A nanobody against an HxlR-type transcription regulator: what each mutation does at the interface

The target is an HTH hxlR-type domain-containing protein from the Terrabacteria group; proteins of this family are DNA-binding transcription regulators. The binder is a nanobody (VHH). Everything said here about structure and binding comes from computation, and none of it has been measured.

The site on the target has three parts. Its helices offer greasy residues (C49, L53, F61, L68) beside polar and charged ones (N50, R62, T65, K66, K69, E72). Its strands contribute R79, V90 and Y92, and its loops add R48, I85 and the proline run P86, P87 and P88. Residues are numbered sequentially along each chain, so nanobody positions do not follow an antibody numbering scheme.

Target sequence: MNGNLKEEKKVFAANGIKNTGFYYTKSLIQGKYKLPILYCLQLDGPTRCNELLRKMETATFRSLTKALKELEADGLIIRKDYGEIPPPRVEYSLSERSRSLEPVLDAFCLWGQEHREDAVPMD

Starting nanobody: QVQLVESGGGLVQPGGSLRLSCAASGSDFSLLHLGWYRQAPGKQRELVAHIDSKGKLKYADSVKGRFTISRDNAKNTVYLQMNSLKPEDTAVYYCNEYQEDDDDDDDDTPAYLDSWGQGTQVTVSS

The predicted pose of the binder on its target:
Amino acid sequence: MNGNLKEEKKVFAANGIKNTGFYYTKSLIQGKYKLPILYCLQLDGPTRCNELLRKMETATFRSLTKALKELEADGLIIRKDYGEIPPPRVEYSLSERSRSLEPVLDAFCLWGQEHREDAVPMD
Amino acid sequence: QVQLVESGGGLVQPGGSLRLSCAASGSDFSLLHLGWYRQAPGKQRELVAHIDSKGKLKYADSVKGRFTISRDNAKNTVYLQMNSLKPEDTAVYYCNEYQEDDDDDDDDTPAYLDSWGQGTQVTVSS
Repeated sequence: MNGNLKEEKKVFAANGIKNTGFYYTKSLIQGKYKLPILYCLQLDGPTRCNELLRKMETATFRSLTKALKELEADGLIIRKDYGEIPPPRVEYSLSERSRSLEPVLDAFCLWGQEHREDAVPMD
Repeated sequence: QVQLVESGGGLVQPGGSLRLSCAASGSDFSLLHLGWYRQAPGKQRELVAHIDSKGKLKYADSVKGRFTISRDNAKNTVYLQMNSLKPEDTAVYYCNEYQEDDDDDDDDTPAYLDSWGQGTQVTVSS
């Protein structure tokens, strides 16, 4: 789906940043863990919460699960429950909606690869 | 993070008994759901017995009437009493705990965090 970036300038001028497509995308992925979760799922495929927590290193269980629930509520990840026999086995994966976001994730990675060695700090 | 240490395995004759223990640390034990699992050589790991945080019990059909799971919240320990042992009970026995996120009991989509012990060998041979 191709957007109209020339129209975004008009939307910004008339209605402010909150009505732009940029702001919409930001609102879906903002926070400490949402982009890293989506990236991990892009690279590794279906992943359990234990593994995501290990990969985030600094996340708490609660902060990670909050991000997972918000991503699921926004339709960006799919939660698959493999059955009733304990212990529960639950995996998370990208939805079709977030597969359409993969070019955005790729752009983050490519820009970072090209610019992480520039003189300007990246923090 | 919850850490689990199993003990009590060993070699026993058919018809004998063993008591496995699993000590947990690193979390509020009363909130944990606990289970014993086993894996024989060349087979998949299977549930043996489970006790949830509220004391609800579940047993594999093959061990009903012979094995008893119990928990002692004061000692942060879950037990598996194994009686009338058979050669087919020979396996590595693993302790598992899991917990769901937070106190939201009405959540239809909980996330889970779990831990496994290193396992203890039980061998039943004549």

The starting design reaches the target mainly through CDR3, which carries an unbroken acidic run from D101 to D108. Framework residues Y37, L47 and W116 and CDR2 residue H50 lie against the proline loop. Each design below changes the incumbent, meaning the best design so far.

1. The first design carries Y98W, near the start of CDR3. The calculation rates it about level with the starting design, which remains the incumbent. Y98 lies against target P86, P87 and P88, and W98 covers the same three prolines. One flat aromatic ring replaces another, which probably explains why so little changes.

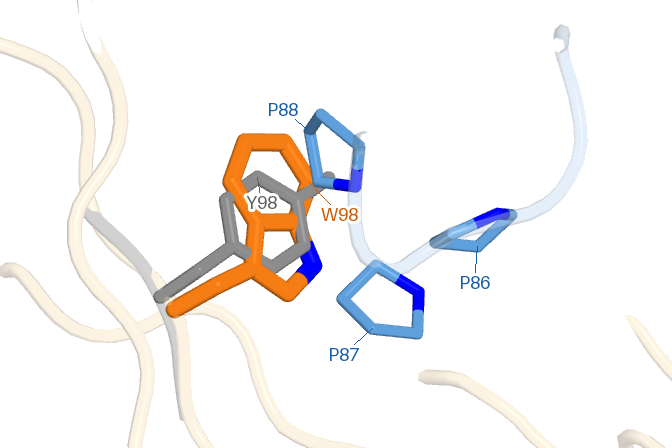
Close-up of Y98W, with the old side chain in gray, the new one in orange and target residues P86, P87 and P88 in blue. In every panel, a dashed line is a polar contact in that particular model; the text goes by what most predictions agree on, which may be fewer bonds.

2. Next comes D101Y, at the head of the acidic run in CDR3. This mutation is strongly disfavored by the calculation, and the incumbent stays. D101 forms a salt bridge with target K69, hydrogen-bonds to T65 and rests against F61. The model cannot place Y101 with any certainty, so none of these contacts can be counted on. A likely reason is that tyrosine has no negative charge to offer K69.

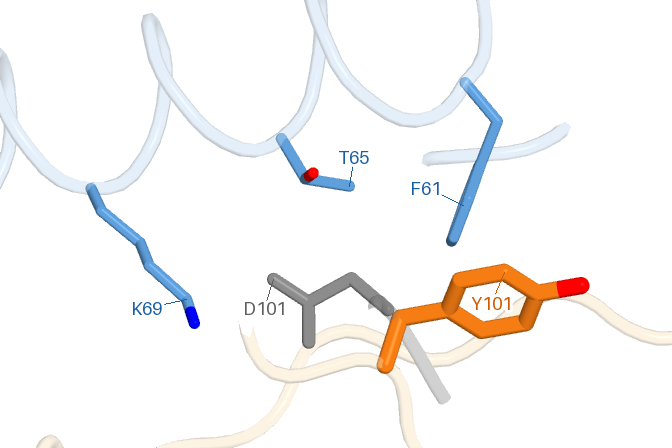
Close-up of D101Y beside target residues F61, T65 and K69.

3. D114G changes the far end of CDR3. It is predicted to diminish binding severely, and the incumbent is retained. D114 pairs with target R48 through a salt bridge and holds N50 through hydrogen bonds from both its side chain and its backbone. With glycine, the position is no longer modelled reliably. Glycine has no side chain, so it cannot replace the charge facing R48, and that loss probably matters.

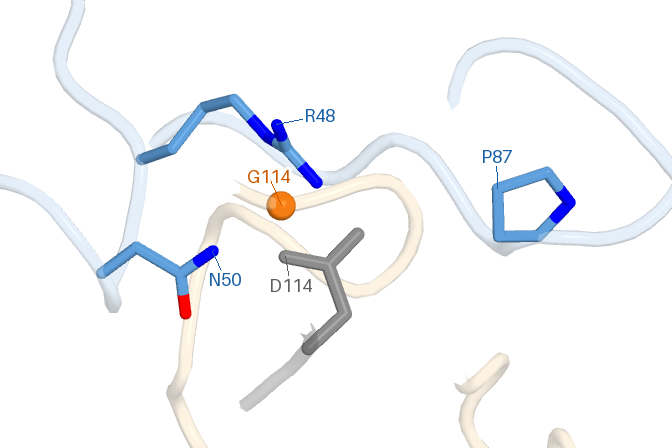
Close-up of D114G, the variant laid onto the earlier design's pose, with target residues R48, N50 and P87.

4. D102N falls inside the acidic run. The calculation favors it by a wide margin, and it becomes the new incumbent. D102 makes a salt bridge with target R62. N102 gives that up, hydrogen-bonding instead to R62 through its backbone and to K69 through its side chain. Nearby, D103 now touches K66 and K69, and the backbone of T109 bonds to K69, while D114 loses its side-chain hydrogen bond to N50. Removing one negative charge may ease repulsion within the crowded run.

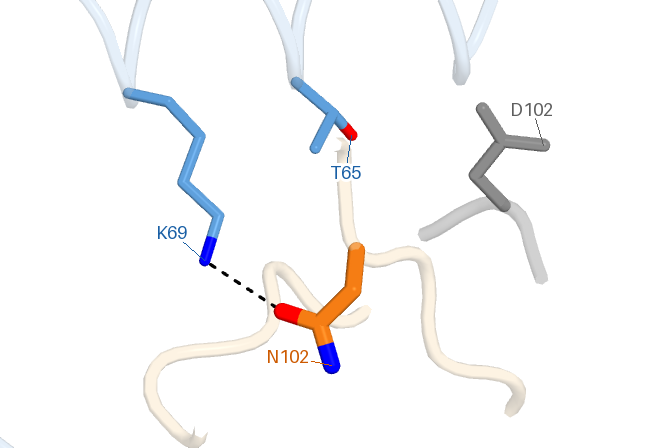
Close-up of D102N, the old binder laid onto the new pose, with target residues T65 and K69.

5. In L113T, the mutation is close to the end of CDR3. It is expected to hurt binding, by a plain rather than a drastic margin, so the D102N design remains the incumbent. L113 nestles among target C49, N50, L53 and F61, whereas T113 reaches only F61. D114 regains its side-chain bond to N50, but N102 loses its bond to K69. Threonine is smaller and more polar than leucine, which probably suits this greasy pocket less well.

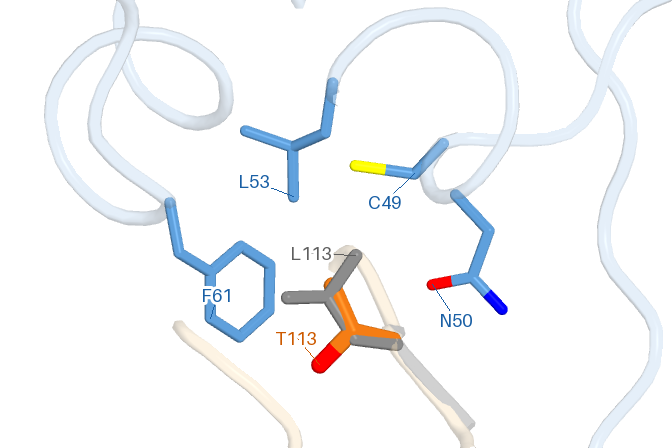
Close-up of L113T among target residues C49, N50, L53 and F61.

6. Y98K returns to the CDR3 position that faces the proline loop. Here the predicted loss is large, and the incumbent holds. Y98 covers target P86, P87 and P88, but K98 has no dependable position in the model. Lysine brings a charge and no ring, a poor substitute on a surface of prolines. That reading also fits Y98W, which keeps an aromatic ring and costs nothing noticeable.

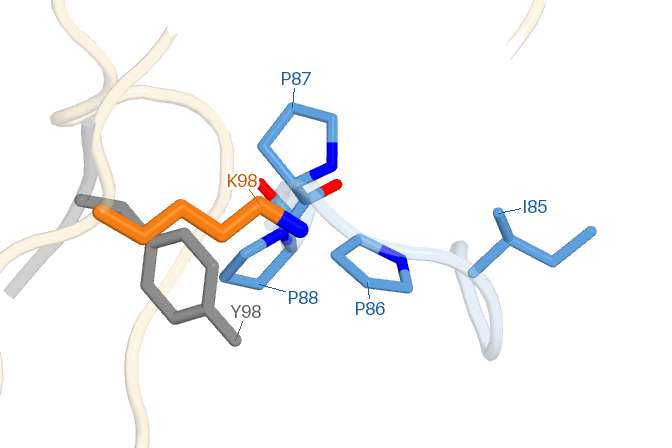
Close-up of Y98K, the variant laid onto the earlier design's pose, with target residues I85, P86, P87 and P88.

7. D103A trims another side chain in the acidic run. It is predicted to boost binding by a plain margin and is carried forward as the incumbent. D103 touches target K66 and K69, and A103 keeps only K66. Its neighbors take up more of the work: D104 forms a salt bridge with R62, and D105 forms one with K69, though D101 loses its hydrogen bond to T65. With one fewer like charge in the run, the remaining acids may be freer to pair with the target's basic residues.

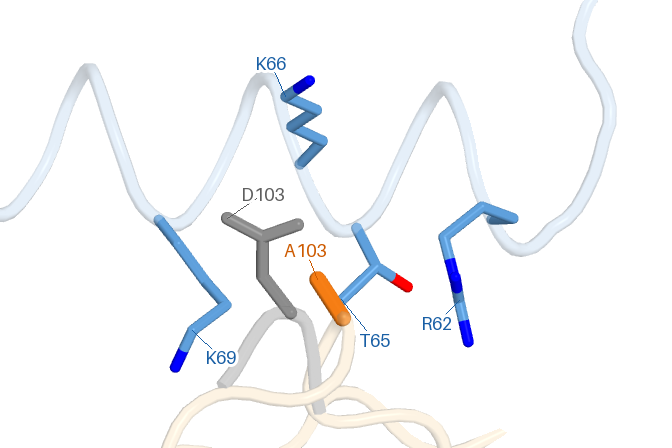
Close-up of D103A with target residues R62, T65, K66 and K69.

8. D107V/D114E joins a mutation late in the acidic run to one at the end of CDR3. The pair is favored by a plain margin and becomes the incumbent. D107 has a salt bridge with target K69, while V107 bonds to K69 through its backbone. E114 retains the salt bridge with R48 and the backbone bond to N50, and L47 gains contact with P86. Glutamate keeps the acid that glycine removes, which is probably why position 114 tolerates it. The two mutations are not tested apart, so the gain cannot be assigned to either.

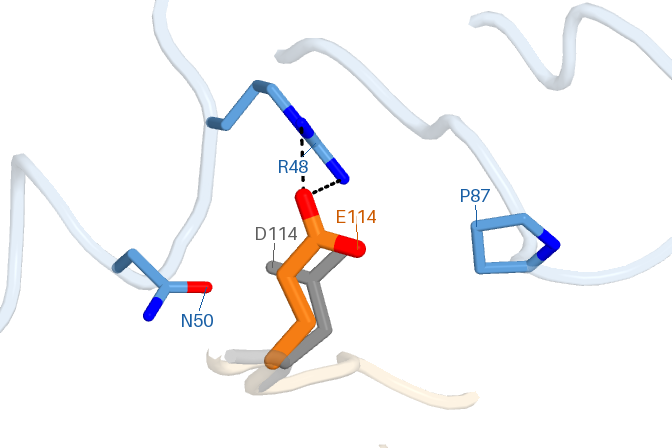
Close-up of D114E with target residues R48, N50 and P87.

9. P110L sits in the later part of CDR3. The calculation disfavors it heavily, leaving the incumbent in place. P110 offers the target a backbone hydrogen bond to R79, and L110 is not placed confidently enough to say that this bond survives. Proline is unusually rigid, so a more flexible residue may hold the backbone less firmly in position.

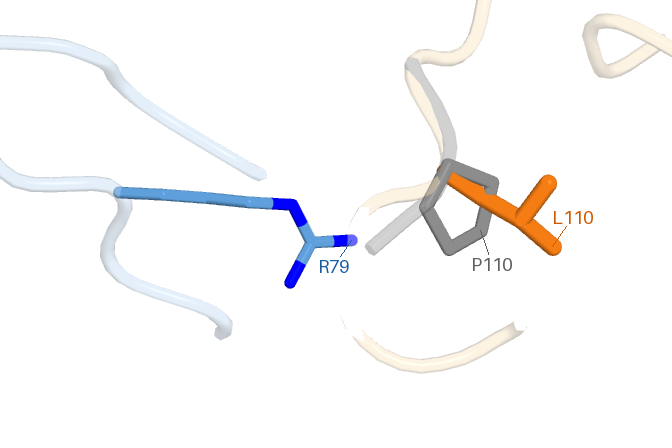
Close-up of P110L beside target residue R79.

10. K58G is a CDR2 mutation, away from the main CDR3 contacts. It is predicted to weaken binding greatly, and the incumbent does not change. K58 only grazes target P86, and G58 has no lasting contact. Elsewhere, L47 loses P86, N102 loses its bond to K69 and D105 no longer rests against K69, while D101 regains its bond to T65 and A103 reaches K69. So slight a direct contact does not explain so large a penalty, and the cause remains open.

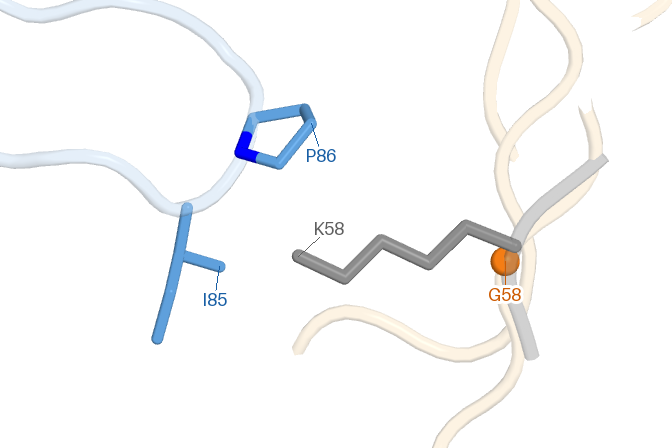
Close-up of K58G near target residues I85 and P86.

11. A111F puts a bulky ring in CDR3 where the incumbent has a small side chain. The mutation is expected to hurt badly, so the incumbent stands. A111 fits against target C49, F61 and T65. F111 leaves C49 but spreads over F61, T65, L68, K69 and Y92. Meanwhile L47 loses P86, N102 loses its bond to K69 and A103 loses K66. The ring's size may disturb its surroundings more than the added contact repays.

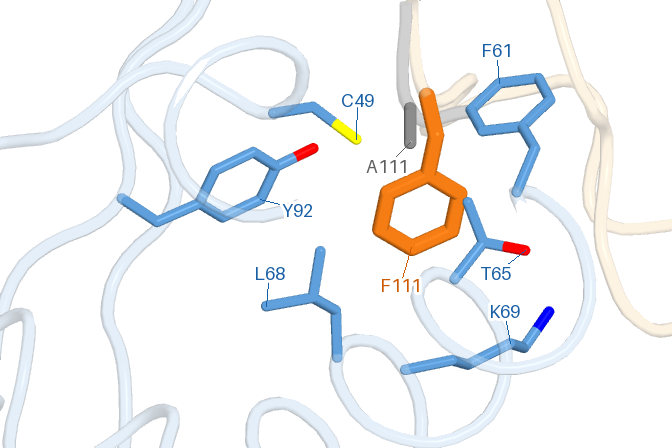
Close-up of A111F with target residues C49, F61, T65, L68, K69 and Y92.

12. K58Y/D101N changes CDR2 and the head of the acidic run together. The combination fares far worse in the calculation, and the incumbent is kept. K58 only brushes target P86, while D101 now forms a salt bridge with R62 and lies against F61, R62 and T65. Neither replacement is positioned with confidence. Asparagine lacks the charge needed for the salt bridge, which may contribute, but this design cannot separate its effect from that of K58Y.

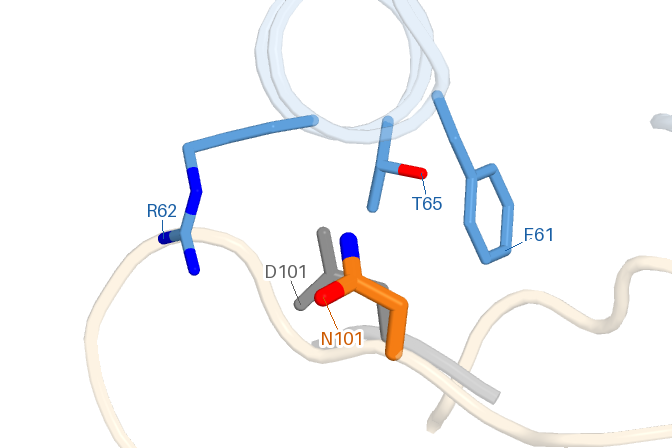
Close-up of D101N with target residues F61, R62 and T65.

13. P110G revisits the CDR3 proline. Predicted binding drops sharply, and the incumbent survives. The backbone hydrogen bond from P110 to target R79 is again uncertain, because G110 has no trustworthy placement. Glycine is the most flexible residue, so this result, like that of P110L, fits the idea that proline's stiffness helps here.

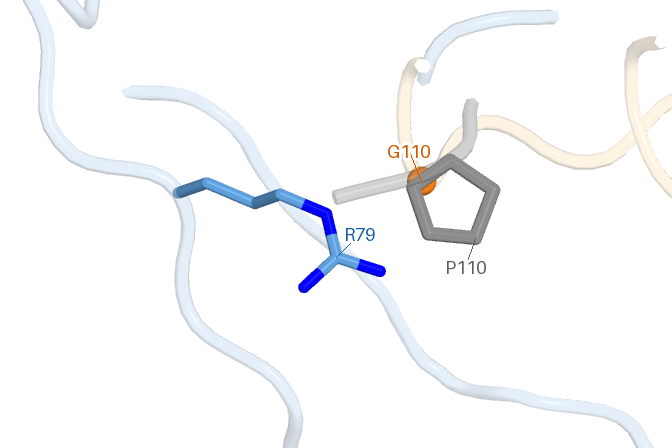
Close-up of P110G beside target residue R79.

14. T109H lies next to that proline. It is disfavored by a plain margin, less severely than many of the other changes, and the incumbent remains. T109 bonds to target K69 through both backbone and side chain and touches R79. H109 stays near R79 but turns to E72, which it touches and hydrogen-bonds. N102 gains a backbone bond to K69 and D101 a bond to T65, while D105 loses contact with K69 and A111 with C49. The new bond to E72 apparently does not make up for the lost hold on K69.

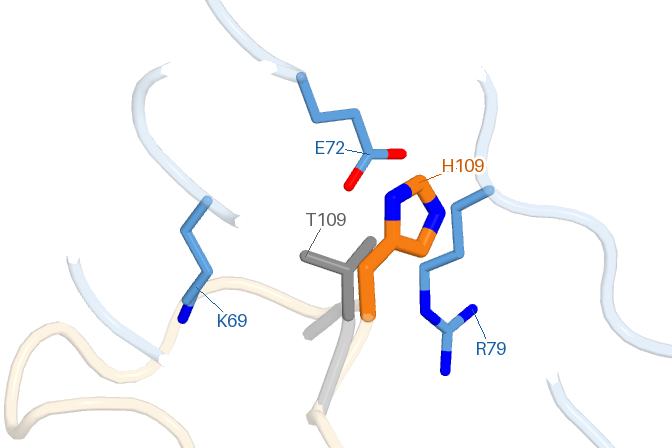
Close-up of T109H with target residues K69, E72 and R79.

15. Y112Q affects an aromatic residue late in CDR3. It is predicted to cost a great deal of binding, and the incumbent stays put. Y112 rests against target P88 and V90, whereas Q112 cannot be located reliably. Glutamine is polar and has no ring, so it probably makes a weaker partner for these nonpolar residues.

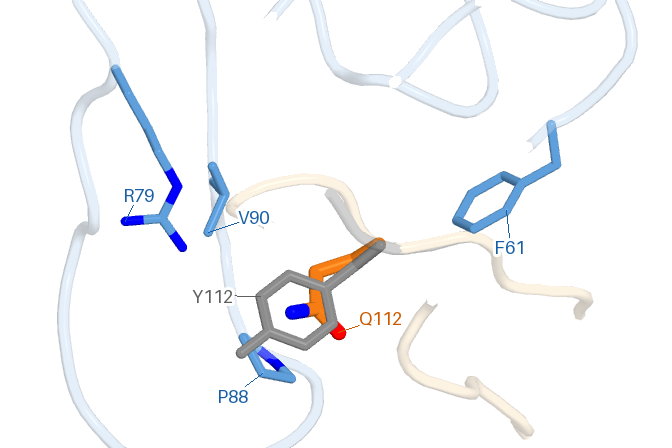
Close-up of Y112Q with target residues F61, R79, P88 and V90.

16. A103V/P110I pairs a larger side chain in the former acidic run with another replacement for the proline. The calculation strongly disfavors the pair, and the incumbent is unchanged. V103 touches target R62, T65, K66 and K69 and adds a backbone bond to K69, while I110 keeps the backbone bond to R79. D101 bonds to T65 and the backbone of D108 to R79. Against that, D104 switches its salt bridge from R62 to K69, L47 loses P86 and N102 loses its bond to K69. These contacts do not explain the size of the drop, nor show which mutation causes it.

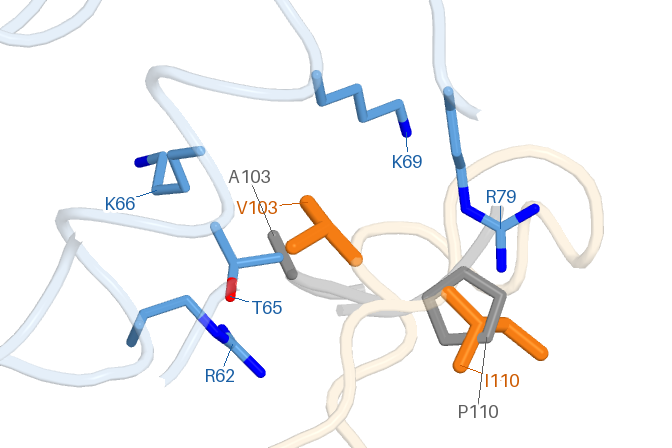
Close-up of A103V and P110I with target residues R62, T65, K66, K69 and R79.

The best design overall is therefore the one carrying D102N, D103A, D107V and D114E. It is predicted to bind far better than the starting design, and its modelled interface is confident.

Final nanobody: QVQLVESGGGLVQPGGSLRLSCAASGSDFSLLHLGWYRQAPGKQRELVAHIDSKGKLKYADSVKGRFTISRDNAKNTVYLQMNSLKPEDTAVYYCNEYQEDNADDDVDTPAYLESWGQGTQVTVSS

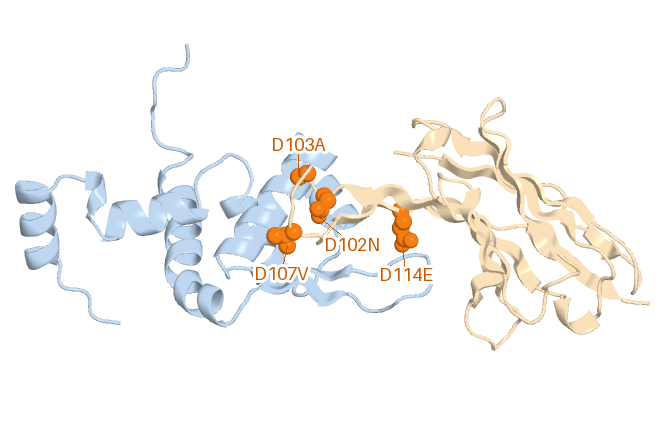
The whole final complex, with the target in pale blue, the binder in pale orange and the side chains that differ from the start shown as orange spheres.

What this target wants from a binder

The predictions favor a CDR3 that combines a few well-placed acids with nonpolar and aromatic anchors. The target's basic residues R48, R62 and K69 call for negative charge, but not for an unbroken run of it. D102N and D103A each improve the prediction alone, so thinning the run looks useful. Position 101 appears to need its aspartate: tyrosine alone is heavily disfavored, while asparagine fails only in company with K58Y. Position 114 favors an acid, since glycine is costly and glutamate is accepted in a winning pair. Valine at 107 belongs to that same pair, so its own value is unknown.

Against the proline loop and V90, aromatic side chains suit positions 98 and 112. Tryptophan matches tyrosine at 98, but lysine there and glutamine at 112 are best avoided. Position 113 wants a greasy side chain of leucine's size for the pocket around L53 and F61, and position 111 wants a small one. Threonine at 109 is preferred to histidine for its hold on K69. Proline at 110 is worth keeping: leucine and glycine both fail there alone, and isoleucine fails alongside A103V, even with the bond to R79 intact. That pairing also leaves valine at 103 unresolved.

In CDR2, K58 is best left alone, although its contacts do not show why. Y37, L47, H50, N96 and W116 also line the proline loop in the final model, but no mutation tests them, so their importance remains an inference from contact alone.